Editing a nanobody against a Kleczkowskavirus tail fiber protein

The starting design is a nanobody whose first two binding loops, CDR1 and CDR2, rest against a patch of loops on a Kleczkowskavirus tail fiber protein, with CDR3 only brushing the surface. All structures and effects here come from computer prediction, and none has been confirmed by experiment.

Target sequence: MDIQGALFTNQNATGNGNAVSLLSGGQYIFDVAGTFGGTTVKLQRLASDKATWIDVGSDASFTAAGHVLVTLSAGQYRAVSTGGAPAGIYSSLRSAF

Starting nanobody sequence: QVQLVESGGGLVQPGGRLRLSCAASGFTSDILSMQWYRQSPGTERELVAAINLVVSYTDYGDSVKGRFTISRDNAKTTVYLEMNSLKPEDTATYYCSASGPSGQYWGRGTQVTVSS

Structure prediction before any mutation:
């Protein structure tokens, strides 16, 4: 099973993570771990204008370590950290199956 | 275990200044990030300022940017909140928080009241 793809690797500031491309639609696990320091981490999708990043939804948002099953279309995705002073944040988007 | 003790709160006139301190003790090597939150009666607790203790990084709530400054001592065991140009809407209980691999720790809070 091909498992995609790091969104954050040792993130120590707010900001945007690495964009990953999902080649197929399906069910995925969005996970976030690390020290949040008051940050919120959300999953975003690149819109059809190829410039605007849109929140996937309220389920794909964390203020503490966790994971969630998300149903996603093919496309480009990233995590974003907003607020606070996060330390050592890791996040990924992986096929659920 | 980590204990956090806030100090420096009090009554101040609008336009005044205060300096809050948060002293951390116990297993402080586990602390990677520290924050100040505030809460007024009937409102949600809001993030005021945050500092990363591993790299040089700070963040502030929009309503306090340019007026408040978070800093730390060289030993990283005490963080401060310098509050300038205080407004009545800054009136709240201010809480220190520390975050690390073992979770998040909270102080008991210190009251700041901005009133004539």
């Amino acid at each position: 099973m091909d498992i995609q793809g790091a969104l954050f690797t040792n993130q120590n500031a707010t900001g945007n993570g690495n964009a990953v491309s999902l080649l197929s639609g399906g069910q995925y696990i969005f996970d976030v771990a690390g020290t949040f320091g008051g940050t919120t981490v959300k999953l975003q999708r690149l819109a059809s204008d190829k410039a605007t990043w849109i929140d996937v939804g309220s389920d794909a948002s964390f203020t503490a370590a966790g994971h969630v099953l998300v149903t996603l279309s093919a496309g480009q995705y990233r995590a974003v950290s907003t607020g606070g002073a996060p330390a050592g944040i890791y996040s990924s988007l992986r096929s659920a199956f | 275990q980590v204990q956090l003790v806030e100090s420096g709160g009090g009554l101040v006139q609008p336009g005044g200044r205060l300096r809050l301190s948060c002293a951390a003790s116990g297993f402080t090597s586990d602390i990677l990030s520290m924050q100040w939150y505030r809460q007024s009666p009937g409102t949600e607790r809001e993030l005021v300022a945050a500092i990363n203790l591993v790299v040089s990084y700070t963040d502030y709530g929009d309503s306090v940017k340019g007026r408040f400054t978070i800093s730390r001592d060289n030993a990283k065991t005490t963080v401060y909140l310098e509050m300038n140009s205080l407004k009545p809407e800054d009136t709240a209980t201010y809480y220190c928080s520390a975050s690390g691999p073992s979770g998040q720790y909270w102080g008991r809070g210190t009251q700041v009241t901005v009133s004539s």

Residues are numbered sequentially along each chain, without an antibody numbering scheme. The target patch is rich in glycine and alanine, so much of what it offers is backbone. In the binder's CDR1, L32 packs against target T35 and A87, S33 hydrogen-bonds to the backbone of target A85, and Q35 lies on target G37. In CDR2, A50, N52, V55, Y57 and D59 spread over the target's N12 to T14 and G83 to P86 stretches. Each trial edits the baseline, meaning the best design so far.

1. What does Q35R + S99N do? The pair ranks far worse than the start. Binder Q35 lies against target G37, and S99 in CDR3 grazes target T35 and G37, but the variant has no reliable predicted pose. Both replacements are larger and may crowd this close approach to a glycine, though their effects cannot be separated.

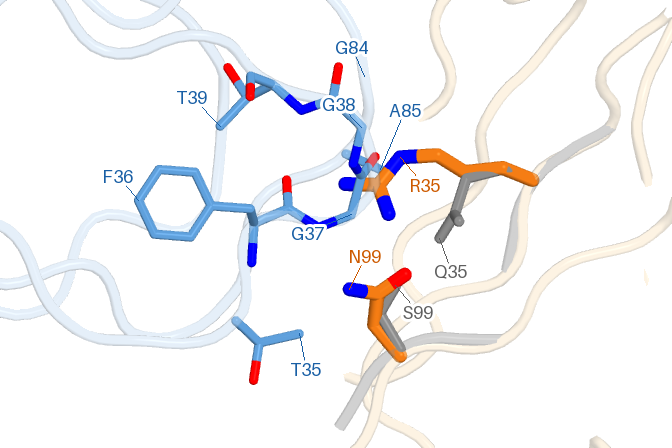
Q35R + S99N overlaid on the baseline pose near target T35, G37 and G38, with old side chains in gray, new ones in orange and target residues in blue. Dashes in these pictures mark polar contacts in a single prediction; some don't hold up in repeat predictions, and the text doesn't count them.

2. How does D59H + G100D fare? The calculation favors it. Binder H59 keeps the aspartate's packing on target G83 and G84 but gives up its hydrogen bond to the G84 backbone. D100, like the glycine before it, only skims target T35. A histidine ring may suit a flat glycine surface, but the contacts do not explain the gain. Both edits enter the baseline.

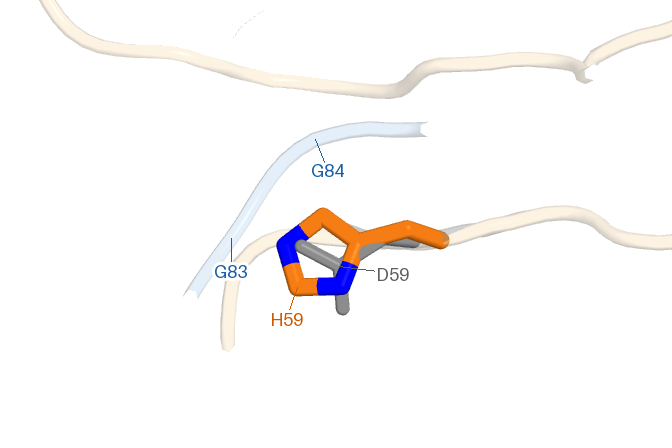
D59H beside target G83 and G84.

3. What happens with L32W + S33P in CDR1? It is predicted to be severely damaging, and the binder can no longer be placed with confidence. Tryptophan is much bulkier than the leucine lying on target T35 and A87. Proline has neither serine's hydroxyl nor a backbone NH, so it probably cannot keep the hydrogen bond to target A85.

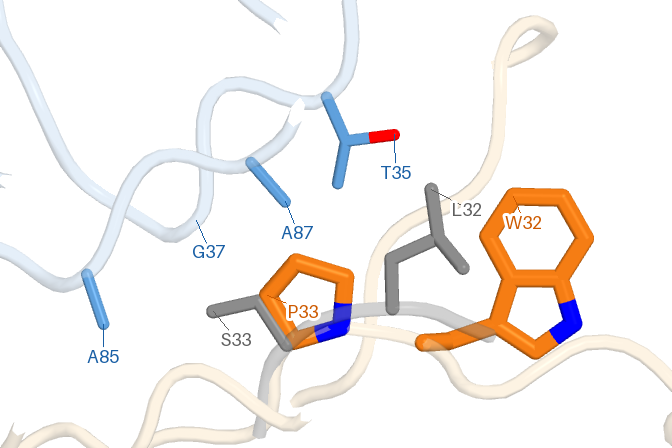
L32W + S33P overlaid on the baseline pose near target T35, G37, A85 and A87.

4. What about L32M + I51L + V55Y? This combination ranks worse. Binder M32 still reaches target A87 but loses the leucine's packing on T35. L51 stays at the fringe of target A85, and Y55 rests on target N12 as valine did. The lost T35 contact is a plausible cost, although any of the edits could contribute.

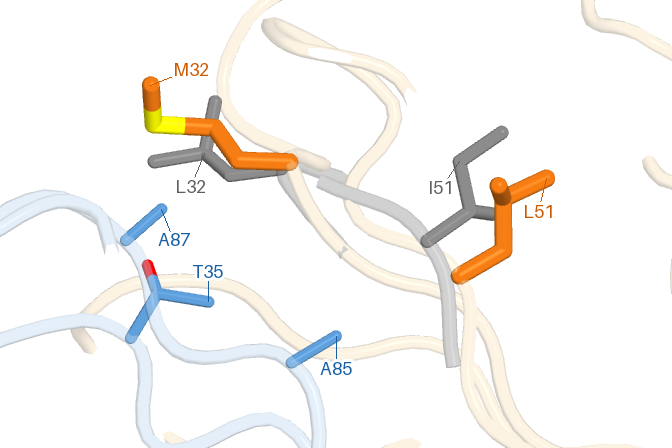
L32M + I51L near target T35, A85 and A87.

5. Where does Y57R + D100E leave the design? It is predicted to weaken binding. Binder Y57 packs on target A13 and A85 and hydrogen-bonds to T14, whereas arginine retains only the A13 contact. V55 also slips off target N12, while E100 remains marginal at target T35. The tyrosine's ring and hydroxyl seem to bridge these loops better than a flexible, charged chain.

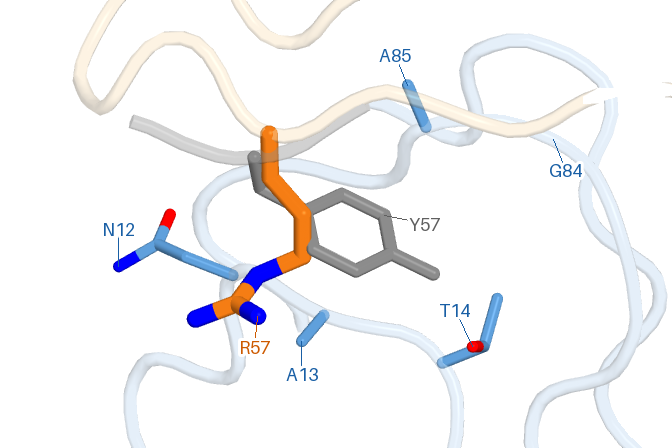
Y57R among target N12, A13, T14 and A85.

6. How does D100T + Q104E in CDR3 compare? The calculation disfavors it. Binder position 100 still just grazes target T35, and position 104 shifts its faint contact from target G38 to F36 and G37. S33 even gains packing on target A85, so the contacts offer no clear reason for the decline.

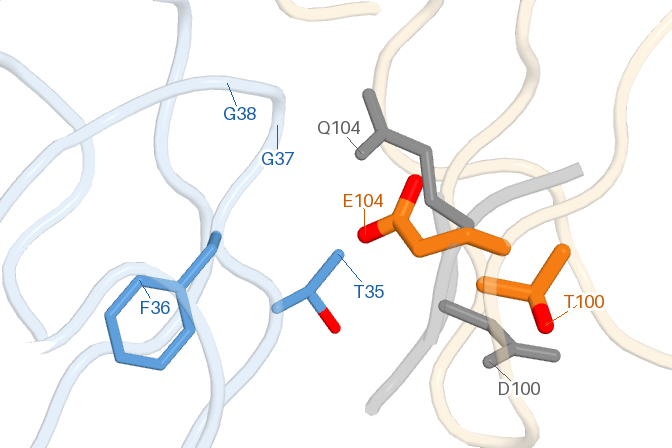
D100T + Q104E near target T35, F36, G37 and G38.

7. What comes of Q35T + S99H? The result ranks far worse. The shorter threonine at binder position 35 hardly reaches target G37, while H99 now presses on target T35 and G37. Binder L47 picks up target G38, and L32 loses target A87. This suggests a shifted fit in which the new contacts do not replace the old ones.

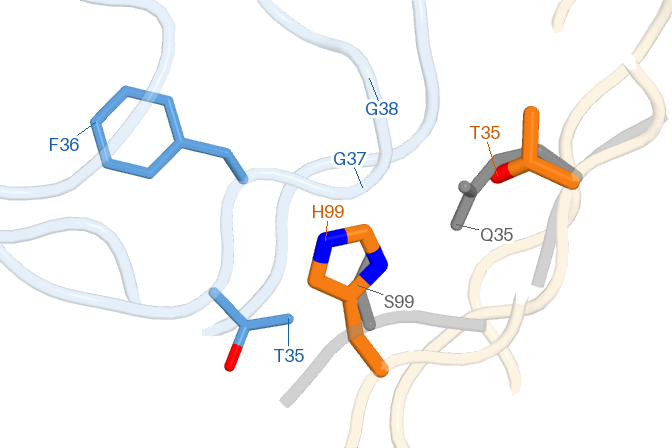
Q35T + S99H along the target loop from T35 to G38.

8. What is the effect of D100T + P101R? It ranks worse than the baseline. Both binder positions stay on the outskirts of target T35, and R101 lacks the proline's light touch on target G34. Such small changes explain little. D100T also appears in trial 6, which hints that aspartate is preferable there, but it is never tested alone.

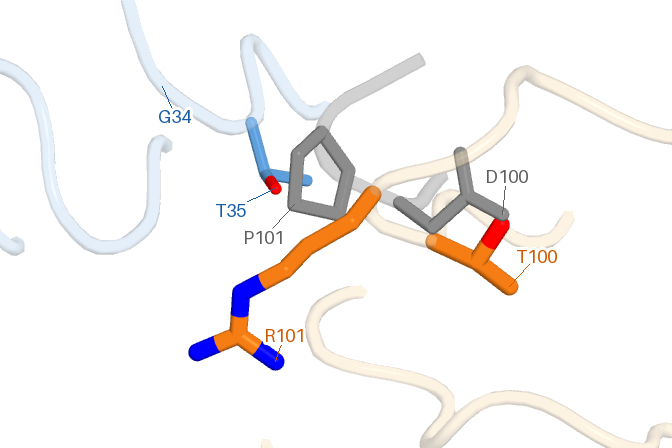
D100T + P101R near target G34 and T35.

9. And S33D + P101R? This pair is predicted to weaken binding sharply, with no dependable pose. P101R left the complex intact in trial 8, so suspicion falls on S33D. Binder S33 hydrogen-bonds to the backbone of target A85, and aspartate would put a charge there that could not donate a bond as a hydroxyl can.

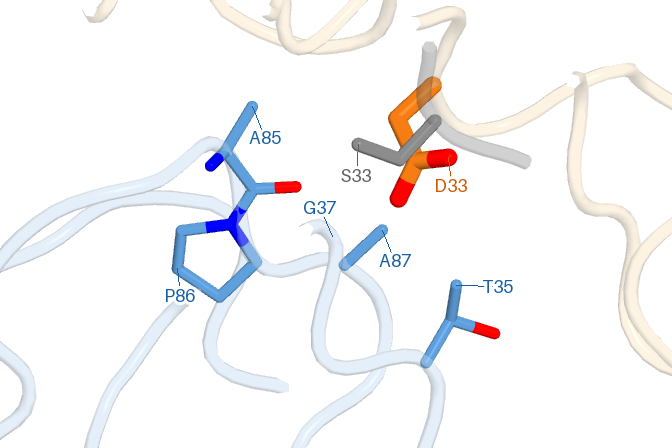
S33D near target T35, G37, A85 and P86.

10. How is L32T + S33H received? The calculation strongly disfavors it and settles on no convincing complex. Threonine shortens the binder side chain that covers target T35 and A87, while histidine puts a ring where serine meets the target A85 backbone. Crowding at position 33 is a reasonable guess, though the partner edit may matter too.

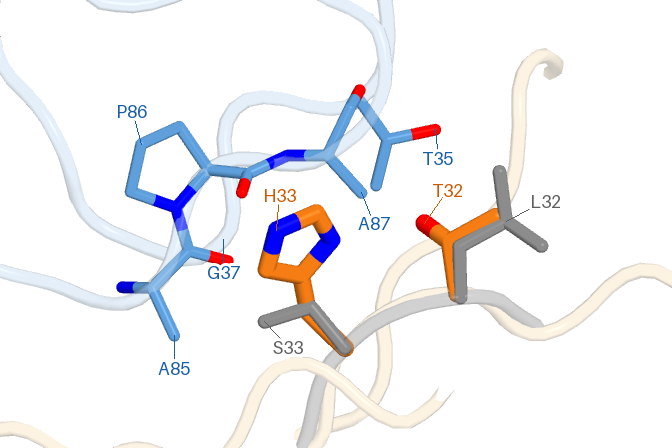
L32T + S33H overlaid on the baseline pose near target T35, A85 and A87.

11. What does Q35E + I51L bring? It ranks far worse, and the pose becomes uncertain. I51L, at the edge of target A85, did not disrupt the pose in trial 4, making Q35E the likelier cause. Glutamate matches glutamine in size, so the trouble may be a negative charge against target G37 with nothing to balance it.

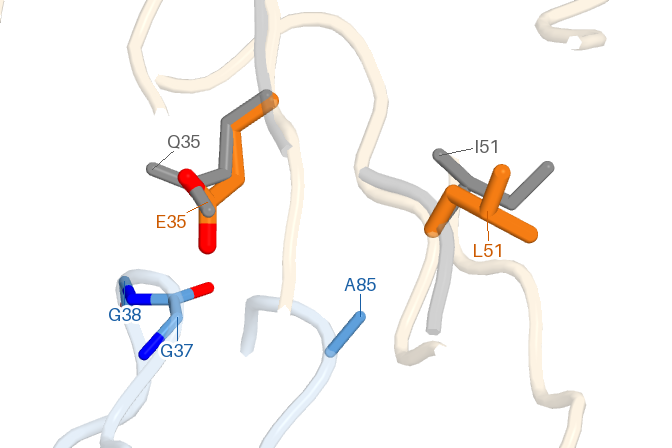
Q35E + I51L overlaid on the baseline pose near target G37, G38 and A85.

12. How does N52Y + D100E turn out? It is predicted to be highly damaging, leaving no trustworthy pose. Binder N52 hydrogen-bonds to the backbones of target N12 and P86, tying two loops together, and a large tyrosine is unlikely to reproduce that geometry. D100E kept a pose in trial 5, which points toward N52Y.

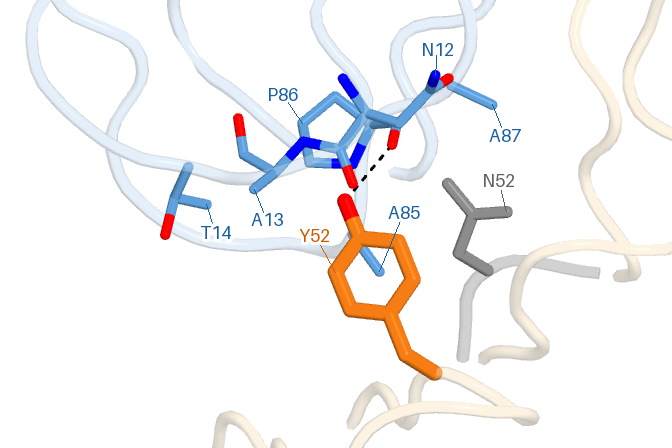
N52Y among target N12, A13, A85 and P86.

13. What follows from L32I + A50Q + S99K? The trio ranks far worse and cannot be positioned reliably. Binder A50 sits against target G84 and A85, where glutamine may not fit. Lysine lengthens position 99 beside target T35 and G37, and isoleucine reshapes the packing at position 32. Blame cannot be assigned to any one edit.

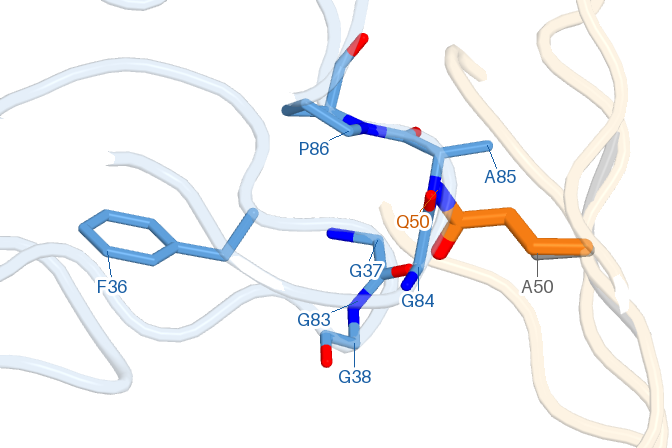
A50Q overlaid on the baseline pose near target G83, G84, A85 and P86.

14. What about S33R + Y57M? The calculation heavily disfavors it and finds no clear binding arrangement. Methionine lacks the hydroxyl that binder Y57 can offer target T14, and arginine is far longer than the serine at target A85. Proline, aspartate, histidine and arginine at position 33 have now all accompanied a lost pose, suggesting a need for something small and neutral that can hydrogen-bond.

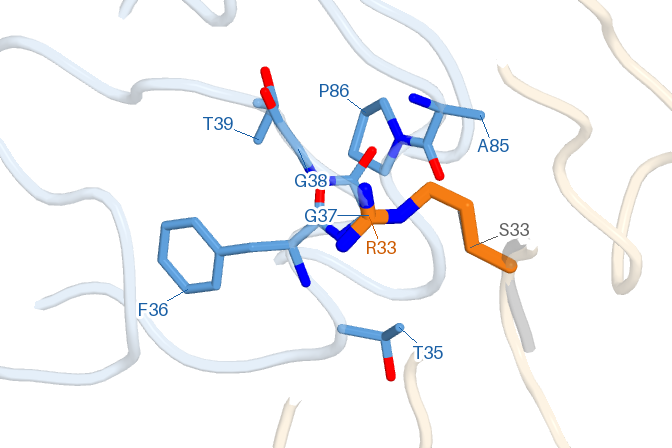
S33R overlaid on the baseline pose near target T35, G37, A85 and P86.

15. How does V54I + V55T + P101R perform? It is predicted to strengthen binding. Binder I54 makes no consistent contact, T55 keeps the packing on target N12, and R101 only brushes target T35. The gains appear next door: N52 adds a hydrogen bond to target N12, and D100 forms a backbone hydrogen bond with target T35. The edits may help by settling their neighbors, and all three join the baseline.

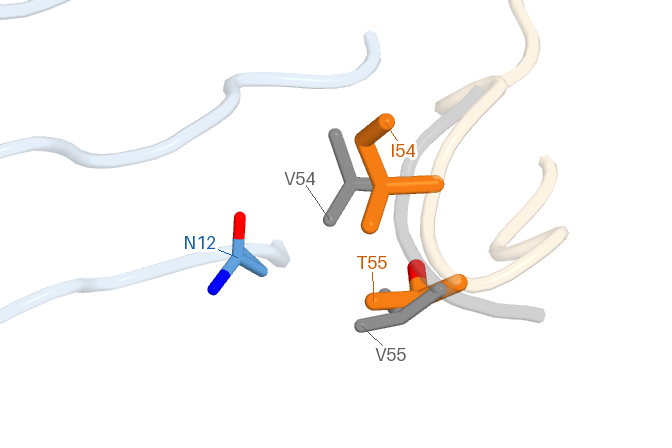
V54I + V55T near target N12.

16. What does D30S + L32D change? The design ranks better. Binder position 30 has no lasting contact either way, but D32 both packs on target T35 and hydrogen-bonds to it, plausibly through the threonine's hydroxyl. R101 now lies on target G34 and makes a backbone hydrogen bond with T35, while D100 loses its own. Better polar pairing around target T35 may explain the gain, and both edits are carried forward.

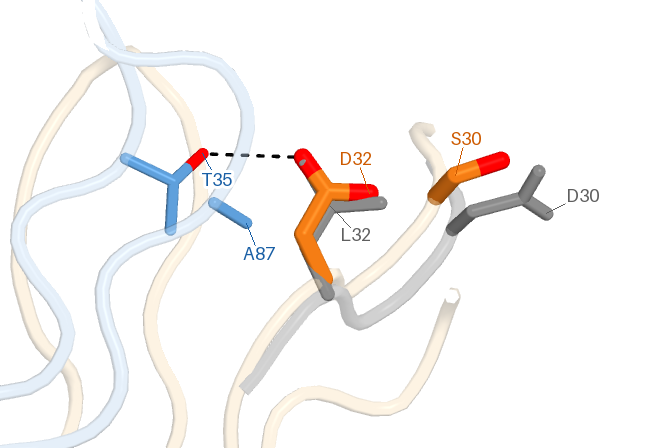
D30S + L32D near target T35 and A87.

17. What is the verdict on D32K + R101T? It is predicted to be tolerated, ranking about level, so the baseline stays. Binder K32 packs on target T35 without the hydrogen bond, while T101 preserves both the G34 packing and the backbone bond to T35. Neither a negative charge at 32 nor an arginine at 101 appears essential.

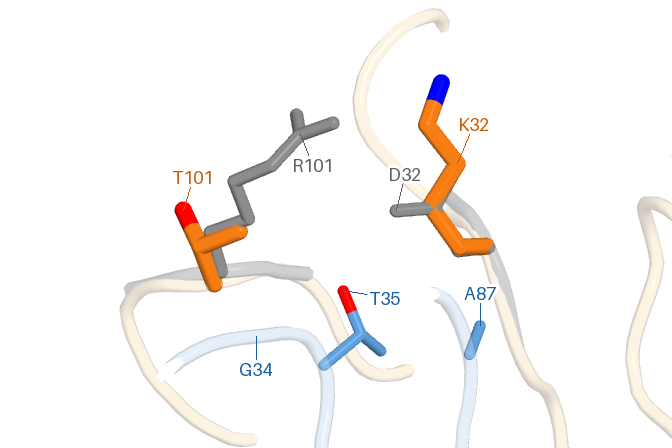
D32K + R101T near target G34, T35 and A87.

18. How does S99N + R101S come out? It ranks far worse. Binder N99 packs on target T35, which serine only grazed, but S101 has no stable contact, giving up target G34 and the backbone bond to T35. The larger residue at 99 may displace the loop, or serine may be too small to hold position 101 in place.

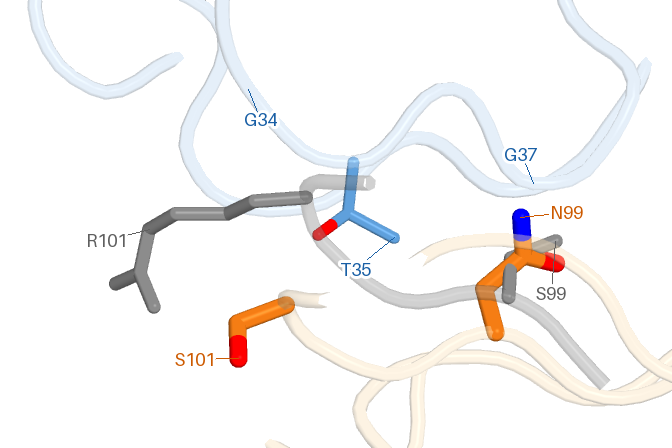
S99N + R101S near target G34, T35 and G37.

The best design overall is the one from trial 16, which carries D30S + L32D + V54I + V55T + D59H + G100D + P101R. It ranks far better than the start and has a confidently predicted interface.

Final nanobody sequence: QVQLVESGGGLVQPGGRLRLSCAASGFTSSIDSMQWYRQSPGTERELVAAINLITSYTHYGDSVKGRFTISRDNAKTTVYLEMNSLKPEDTATYYCSASDRSGQYWGRGTQVTVSS

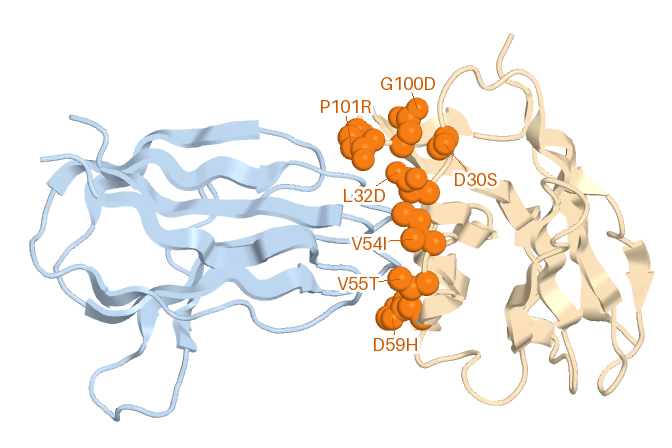
The whole final complex, with the target in pale blue, the binder in pale orange and side chains that differ from the start as orange spheres.

Against this target, the predictions favor a close fit to backbone, built from compact side chains and well-placed hydrogen bonds. The core keeps a small hydroxyl at binder S33 for target A85, a neutral amide at Q35 over target G37, a small A50 against target G84 and A85, and an amide at N52 between target N12 and P86. The ring and hydroxyl of Y57 span target A13, T14 and A85, flanked by T55 on target N12 and H59 on target G83 and G84.

There is more freedom around target G34 and T35. Aspartate or lysine serves at binder position 32, and arginine or threonine at 101, in designs that keep packing on T35 and the backbone hydrogen bond to it. Because edits came in groups, these preferences are inferences, but the predictions argue against bulk or charge at 33, replacing Q35, enlarging A50, N52 or S99, and giving up the tyrosine at 57.